# Fitting a minibinder to an AsnC family transcriptional regulator

The surface covered by this 93-residue minibinder belongs to a bacterial AsnC family transcriptional regulator. It includes a strand with an accessible backbone and acidic side chains, a neighbouring helix bearing both polar and nonpolar groups, and a hydrophobic stretch where the strand runs into a loop.

Target sequence: MYKDLQLKIIERLRHDGRASLREIAQELDTSATTVSKHVERLEEQGILRGFKPILDYSKLGFPITIVTQIKAKGNLIPKIVETLKQDDCLTHVYEITGEFDILAIGKFRDQESMNREIKRLLGHPAIEETNTSVVLSIVKEDAEIRLQ

Starting binder sequence: GFEEELLRFARQAGTLRRRKEDIGVDRDAQMDANWPLVQALKRLLEARERGASREEIRRLARELLPALERAVRVSGGLSEEEKEEALAFVRSQ

The predicted pose of the binder on its target:
């Protein structure tokens, strides 16, 4: 019973992160106190990690998206990961299986800034190889998966 | 067909694969060739999606072909066999 209500609260917040607890409670035929308690539990469990606006970076002046794969010296991957965590050009950084060790997604204003970043990455002493693709079209971004 | 092969080669050549151990490789030349290829590829794909005229598609393909040739010649990510195949395609046009 609680699990079903928590999922409904999550779904409502996914639809509109600005929905008030009172709005959610009315829609789910429950109390604002009950919704608040479930939201607190979701936060304590680390399921609900916060709220952020969804942005169109192209309209904000960042029309270039790249996907880059990075091959590193094995014992130096943690060092690269720490560097990449602080890289404000990158929206996503993943440690992956296969030929490459890290996959990252970056957003840029222009070719010069993109080229500068690609050059900087290869200059890192722990990086052996990069493979960078410029995104031709963003088909889907910021999408949600089905929870049920 | 011509357009399908052109797009296949352009997508293949449009990546920048760079290895630190590739000494003497002109990475600036690779970037300088890659960017025009990517832009020409984007324009052709966008035109096809919106149903552009055959005349516009031919013009955009003409822009893409020399950009593809330049990118292939300086590519770090293509094998010699892949380069030969792409250049043979370009020469046949």
């Amino acid at each position: 019973m609680y699990k079903d209500l928590q999922l409904k609260i999550i779904e409502r917040l996914r639809h509109d992160g600005r929905a008030s607890l009172r709005e959610i409670a009315q829609e789910l035929d429950t109390s604002a106190t009950t919704v608040s308690k479930h939201v607190e539990r979701l936060e304590e469990q680390g399921i609900l990690r916060g709220f952020k606006p969804i942005l169109d970076y192209s309209k904000l002046g960042f029309p270039i998206t790249i996907v880059t794969q990075i091959k590193a010296k094995g014992n130096l991957i943690p060092k690269i990961v720490e560097t990449l965590k602080q890289d404000d050009c990158l929206t996503h950084v993943y440690e992956i299986t296969g030929e490459f060790d890290i996959l990252a997604i970056g957003k840029f204003r222009d070719q010069e800034s993109m080229n500068r970043e690609i050059k900087r990455l290869l200059g890192h002493p722990a990086i052996e190889e990069t493979n960078t693709s410029v995104v031709l079209s963003i088909v889907k971004e910021d999408a949600e998966i089905r929870l049920q | 067909g011509f357009e399908e092969e052109l797009l296949r080669f352009a997508r293949q050549a449009g990546t920048l694969r760079r290895r630190k151990e590739d000494i003497g490789v002109d990475r600036d030349a690779q970037m300088d060739a890659n960017w025009p290829l990517v832009q020409a590829l984007k324009r052709l794909l966008e035109a096809r999606e919106r149903g552009a005229s055959r005349e516009e598609i031919r013009r955009l393909a003409r822009e893409l072909l020399p950009a593809l040739e330049r990118a292939v010649r300086v590519s770090g990510g293509l094998s010699e066999e892949e380069k030969e195949e792409a250049l043979a395609f370009v020469r046949s046009q």

Binder residues L16 to K20, in strand 1 and the following loop, lie along target residues E128 to T132. The binder's helix 2 reaches from the target helix to target V134 and L136. All structures here, and every gain, loss or lack of change, are computed estimates rather than measurements.

## 1. R18Q+K20G+M31V+L45F

The mutant R18Q+K20G+M31V+L45F ranks about level with the starting design, which is retained. Binder G20 keeps the backbone hydrogen bond to target E128 but loses lysine's bonds to the target backbone at L122, H124 and I127. The shorter binder V31 touches target Q111 in place of M114, while F45 stays against target L136. New contacts may offset the losses: binder Q18 meets target L122, and binder D28 and E49 hydrogen-bond to target N115 and S137, respectively.

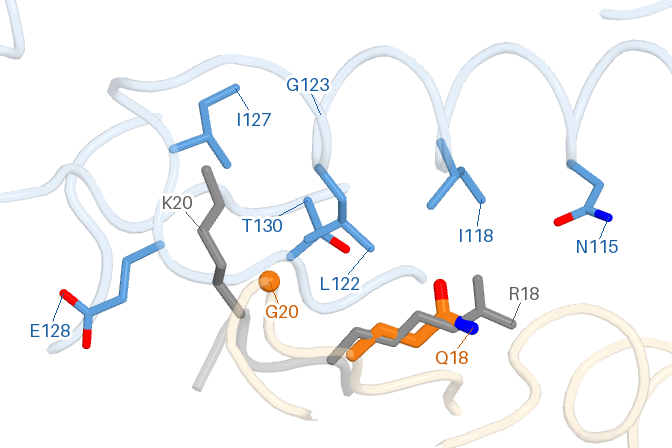
Binder K20G and R18Q, with old side chains in gray, new ones in orange, and target residues including L122, E128 and T130 in blue. These views use one predicted model apiece and draw its polar contacts as dashes; the discussion ignores those that don't recur across predictions.

## 2. R18K+V38P+L41V+L45I

Predicted affinity decreases with R18K+V38P+L41V+L45I. All four positions keep their target partners, and binder K18 adds target L122, but the unchanged binder K20 and W35 lose their packing against target L122 and V134, respectively. Proline lacks the amide hydrogen that a helix uses, so P38 may distort binder helix 2, although its effect is not isolated.

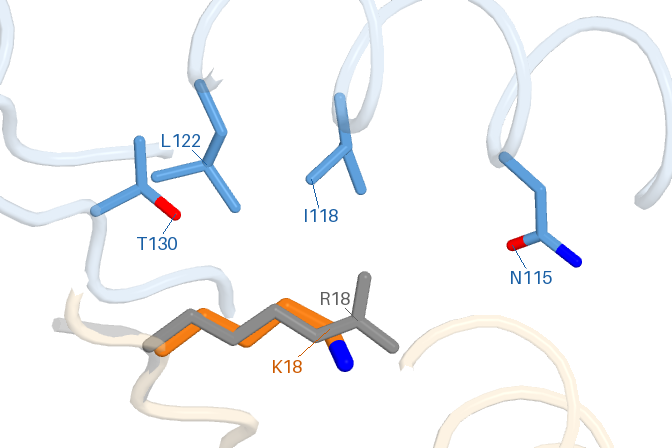
Binder R18K with target N115, I118, L122 and T130.

## 3. L16A+R18K+M31H+K42R

L16A+R18K+M31H+K42R ranks far worse than the starting design. The prediction cannot place this binder reliably, so there are no new contacts to interpret. Trimming binder L16 while replacing the flexible M31, which lay against target M114 and N115, with a polar ring might disturb strand and helix together.

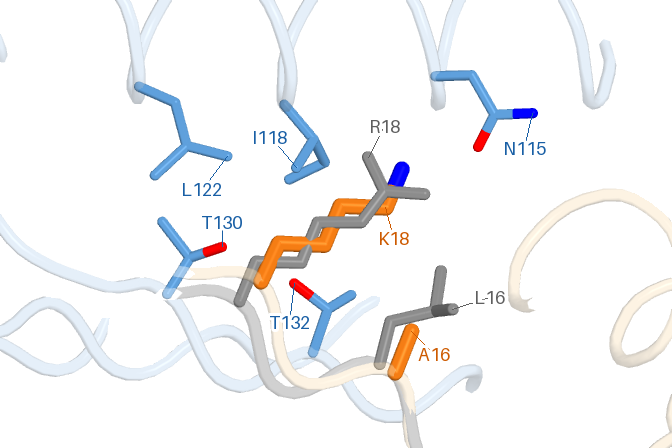
Binder R18K and L16A with target residues including I118, T130 and T132.

## 4. W35F+L41Y

The predicted effect of W35F+L41Y is negative. Binder W35 spans target I64, Q111, M114 and V134, whereas the smaller phenylalanine reaches only I64 and Q111. Binder Y41 touches target L136 just as leucine does. Reduced coverage by the ring at position 35 is therefore the likelier cause.

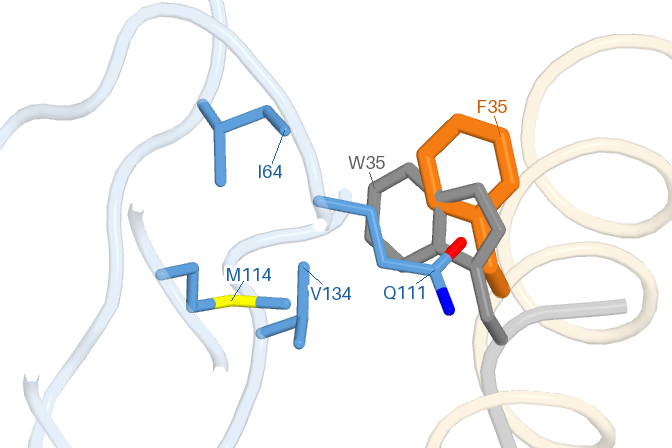
Binder W35F with target I64, Q111, M114 and V134.

## 5. R18L+E80D

R18L+E80D comes out ahead in the prediction and becomes the best design so far, so both substitutions are carried forward. Binder L18 preserves the backbone hydrogen bond to target T130, and position 80, in binder helix 4, has no lasting target contact before or after. Binder M31 shifts from target M114 to I118 and K119, while binder L45 eases away from target L136.

Leucine may suit the partly nonpolar surroundings better than arginine. It gains no contact of its own, however, and neither substitution is tested alone.

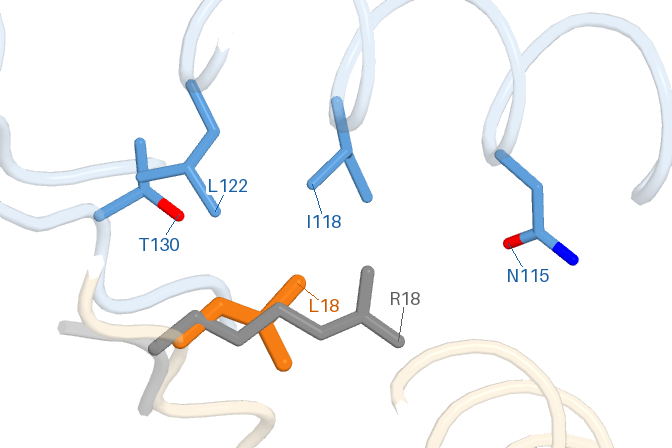
Binder R18L with target N115, I118, L122 and T130.

## 6. R17Q+R19K+V38I+K42Q

Against the new best design, R17Q+R19K+V38I+K42Q is predicted to be harmful. Binder R17 forms salt bridges with target E99 and E129, but the neutral Q17 only grazes target T130 and N131. Binder K19 still touches target E129, without arginine's salt bridge. Binder I38 stays on target V134, and Q42 adds hydrogen bonds to the target backbone at V135 and L136. The lost charge pairing probably outweighs these additions.

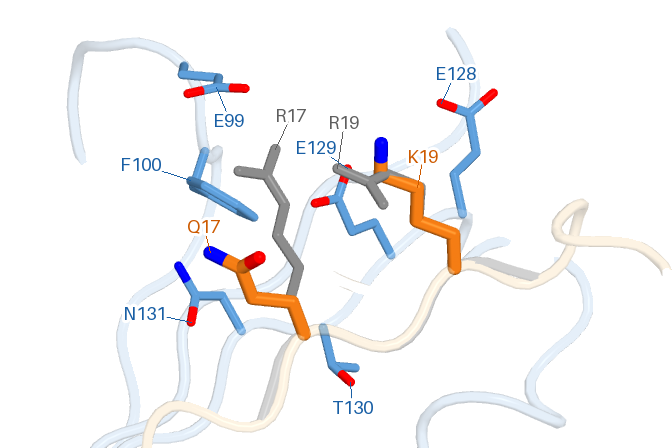
Binder R17Q and R19K with target residues including E99, F100 and E129.

## 7. L18F+R19D+K20L+L41F

With L18F+R19D+K20L+L41F, predicted affinity decreases sharply. Binder D19 puts a negative charge beside target E129, turning a salt bridge into a likely repulsion. Binder L20 has no amino group to offer the target backbone at L122, H124 and I127. Binder F18 gains packing against target I118 and L122, and F41 keeps target L136, but this apparently cannot repay the polar losses.

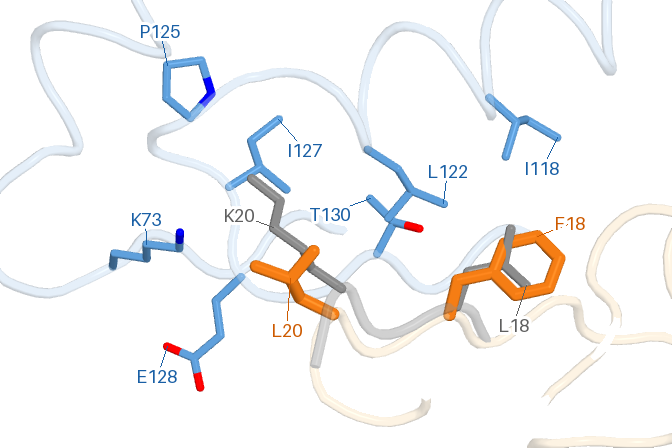
Binder K20L and L18F with target residues including I118, L122, I127 and E128.

## 8. R27K+L41Q+P66V+E84R

R27K+L41Q+P66V+E84R is predicted to be harmless, but brings no clear gain and is not kept. Binder K27 still rests on target L122 and Q41 on target L136, suggesting that their methylene groups suffice for these contacts. Binder positions 66 and 84 make no persistent contact with the target in either form.

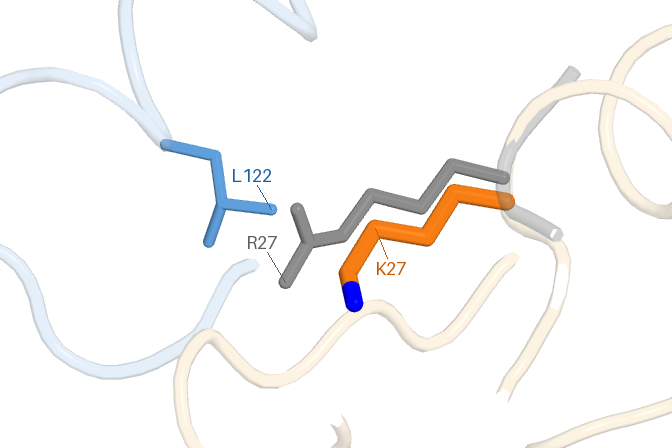
Binder R27K with target L122.

## 9. L16P+M31L

L16P+M31L ranks worse than the best design so far. Binder P16 retains a backbone hydrogen bond with target T132, presumably through its carbonyl. Binder L31 keeps target N115 and K119 but loses I118, and binder W35 slips off target V134. Either a strand constrained by proline or the altered helix packing could be responsible.

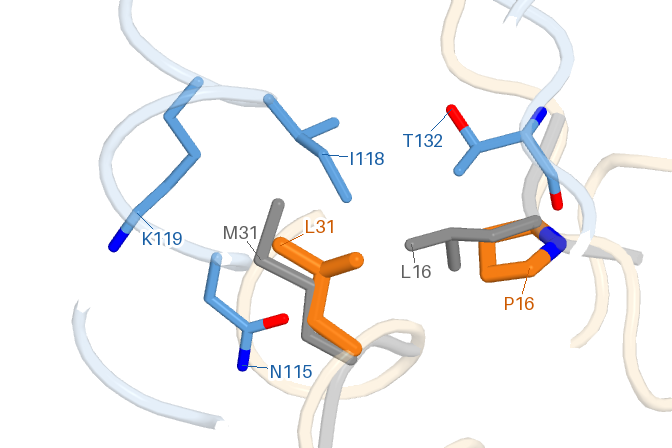
Binder M31L and L16P with target N115, I118, K119 and T132.

## 10. L18D+L41R

The predicted effect of L18D+L41R is strongly negative. Binder D18 keeps the backbone bond to target T130 and touches target L122, while R41 remains on target L136. Elsewhere, binder R17 and W35 lose packing against target E129 and V134, respectively. Both substitutions place a charge against a target leucine, so the cost of partly removing those charges from water is a plausible explanation.

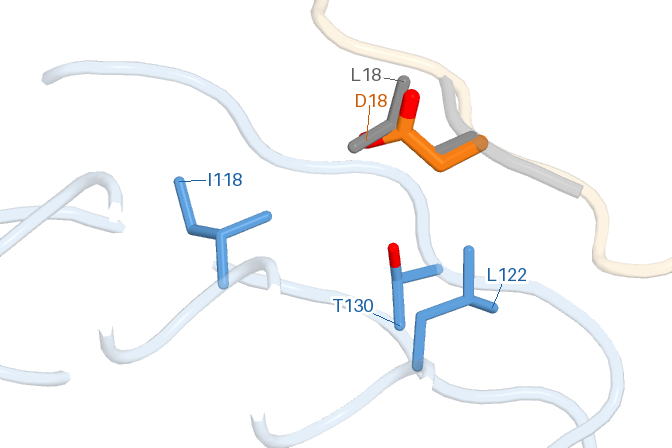
Binder L18D with target I118, L122 and T130.

## 11. T15G+I57V

T15G+I57V leaves predicted affinity essentially unchanged and is not carried forward. Binder T15 only brushes target N131, T132 and S133, and glycine keeps a faint contact with T132. Position 57, in binder helix 3, has no regular target partner, so there seems to be little to lose at either site.

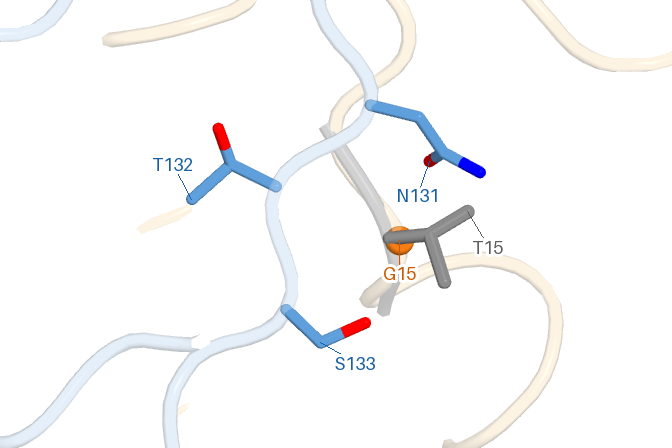
Binder T15G with target N131, T132 and S133.

## 12. R17N+L18K+K20I+R27I

R17N+L18K+K20I+R27I comes out behind in the prediction. Binder N17 hydrogen-bonds to target E129 and the T130 backbone, but the salt bridges to target E99 and E129 are gone. Binder I20 gives up lysine's side-chain bonds to the target backbone. Although binder K18, I20 and I27 all touch target L122, that packing appears a poor replacement for the lost polar interactions.

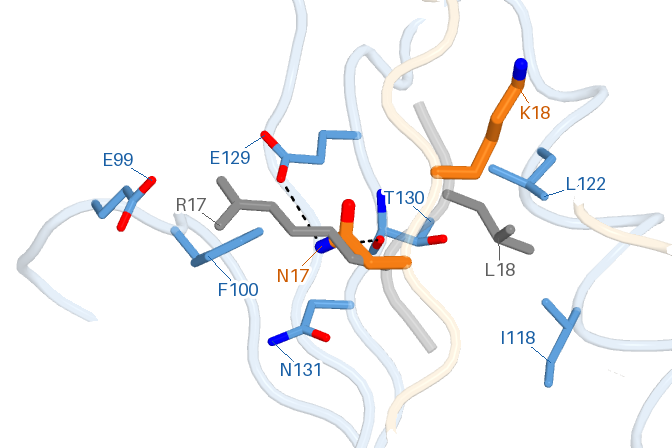
Binder R17N and L18K with target residues including E99, L122 and E129.

## 13. I23K+A29E+P36R+G76T

Predicted affinity increases with I23K+A29E+P36R+G76T, and all four substitutions join the best design so far. None of these binder positions contacts the target consistently, before or after, but binder D32 gains a hydrogen bond to target Q111. Removing the proline next to binder W35 may let helix 2 settle more favorably. The contacts do not establish this, and no single substitution can take the credit.

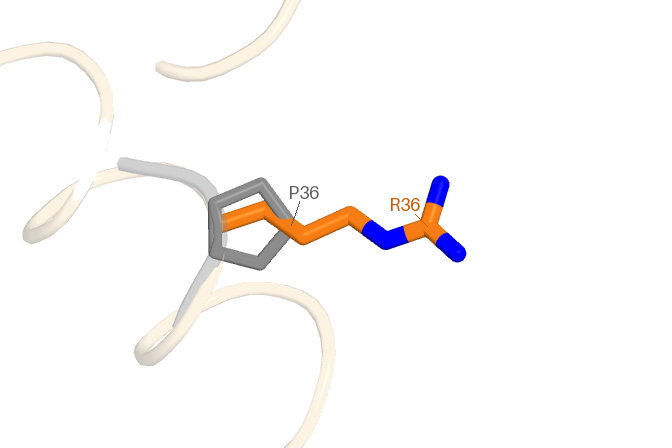
Binder P36R, with no target residue near enough to be drawn.

## 14. L18Y+D32E

L18Y+D32E ranks worse than this updated design. Binder Y18 keeps the backbone bond to target T130 and adds packing against target I118 and L122. Binder E32 hydrogen-bonds to target Q111 as aspartate does. These contacts leave the decline unexplained, and they show that touching more of the target need not improve a design.

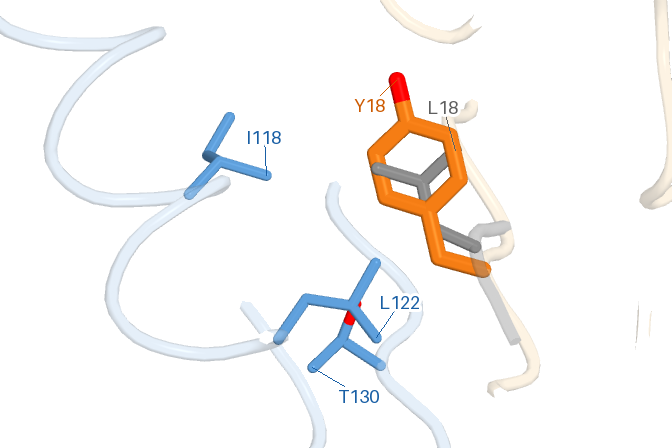
Binder L18Y with target I118, L122 and T130.

## 15. K42R+L45F

K42R+L45F is predicted to be harmful. Binder R42 stays on target L136, and F45 presses against that same leucine, which binder L45 only skims. Meanwhile, the bond from binder D32 to target Q111 disappears. Extra bulk at this end of helix 2 may shift its seating farther along, though L45F also appears in the neutral mutant 1 and cannot be blamed alone.

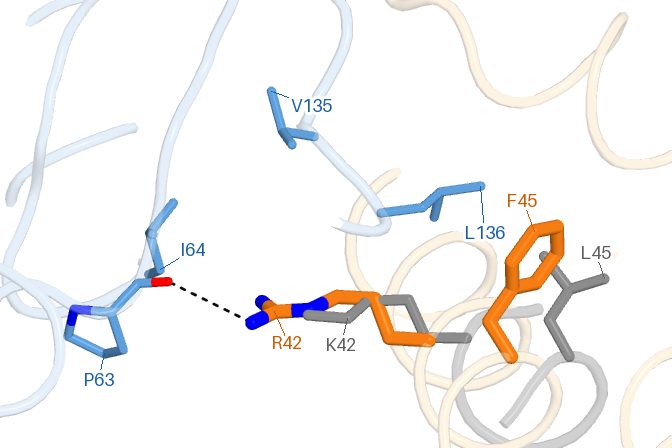
Binder K42R and L45F with target P63, I64, V135 and L136.

## 16. R17I+W35N

R17I+W35N falls far behind in the prediction. Binder I17 touches target E129 and N131 but cannot form salt bridges. Binder N35 touches target Q111 and hydrogen-bonds to target N115, abandoning tryptophan's nonpolar partners I64, M114 and V134. Binder D32 also loses its bond to target Q111. Weakening both the strand's charge pairing and the helix's hydrophobic packing probably explains the size of the drop.

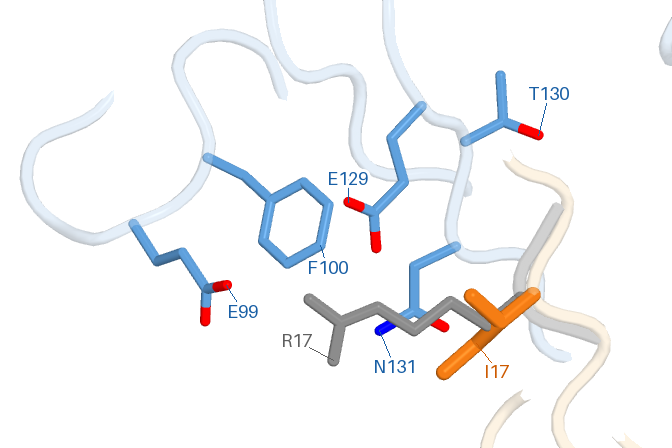
Binder R17I with target E99, F100, E129, T130 and N131.

## 17. M31L+L41I

The predicted effect of M31L+L41I is neutral, and the best design so far stands. Binder L31 matches methionine's contacts with target N115, I118 and K119, and I41 keeps target L136. Binder R27 leaves target L122, while binder L16 gains packing against target I118 and T132. The tolerance of M31L here points toward L16P as the liability in mutant 9, although the backgrounds differ.

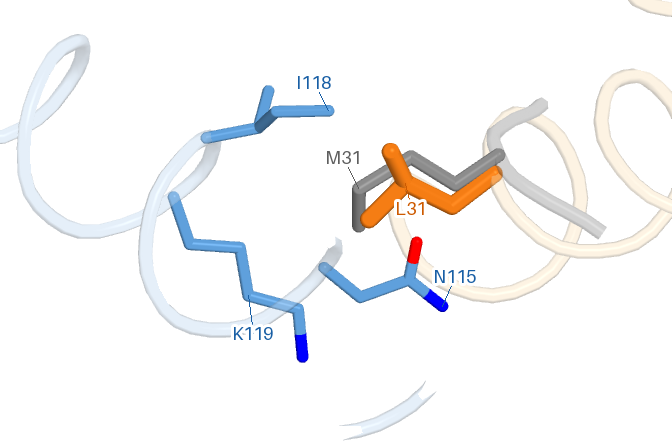
Binder M31L with target N115, I118 and K119.

## 18. R17M+K20N+M31E+W35S

R17M+K20N+M31E+W35S ranks far worse than the best design so far. No dependable arrangement of the complex emerges, so only the old contacts offer clues. The binder loses the arginine that pairs with target E99 and E129, the lysine that bonds to the target loop, and its broad tryptophan ring. It also gains a charge where methionine met target I118. Together these changes probably remove too much of the interface.

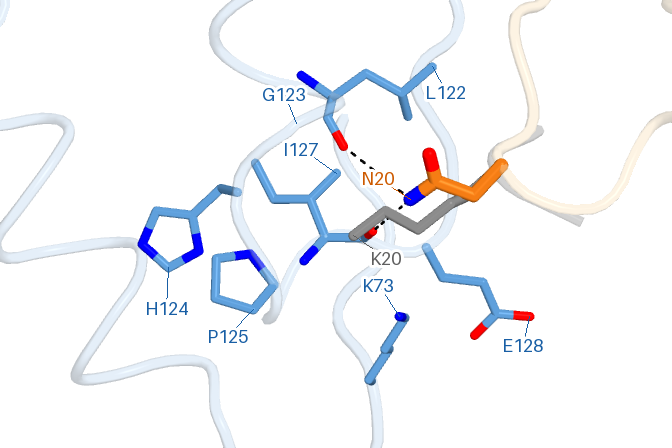
Binder K20N with target residues including L122, H124, I127 and E128.

## The final design and what the target asks of a binder

The best design overall is mutant 13, which differs from the start by R18L+I23K+A29E+P36R+G76T+E80D. It ranks far better than the starting design, and its interface is predicted with confidence.

Final binder sequence: GFEEELLRFARQAGTLRLRKEDKGVDRDEQMDANWRLVQALKRLLEARERGASREEIRRLARELLPALERAVRVSTGLSDEEKEEALAFVRSQ

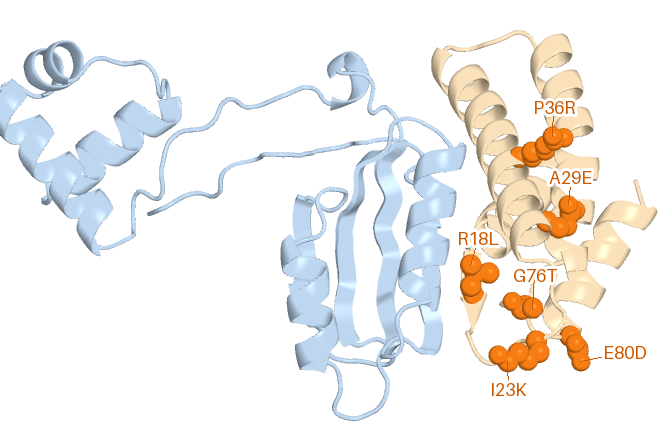
The whole final complex, with the target in pale blue, the binder in pale orange, and side chains that differ from the start as orange spheres.

Along the strand, the predictions favor backbone pairing of binder positions 16, 18 and 20 with target T132, T130 and E128. Arginines at binder positions 17 and 19 complement the acidic patch formed by target E99 and E129. The best design has leucines at 16 and 18, and a lysine at 20 that reaches the target backbone at H124 and I127, although glycine at 20 is tolerated in one combination.

On binder helix 2, the predictions favor tryptophan at 35 to cover target I64, Q111, M114 and V134, and methionine or leucine at 31 against the target helix. Binder D28 and D32 supply polar links to target K119 and Q111, while binder V38, L41 and K42 cover target V134 and L136. Position 41 also accepts isoleucine or glutamine in the combinations tried, and substitutions outside the interface can be helpful as a group.

Because every mutant combines substitutions, the things to avoid are inferences. The predictions disfavor designs that lose binder R17 or W35, put an acid at 18 or 19, place an aromatic ring at 18, introduce proline at 16 or 38, or enlarge 42 and 45 together.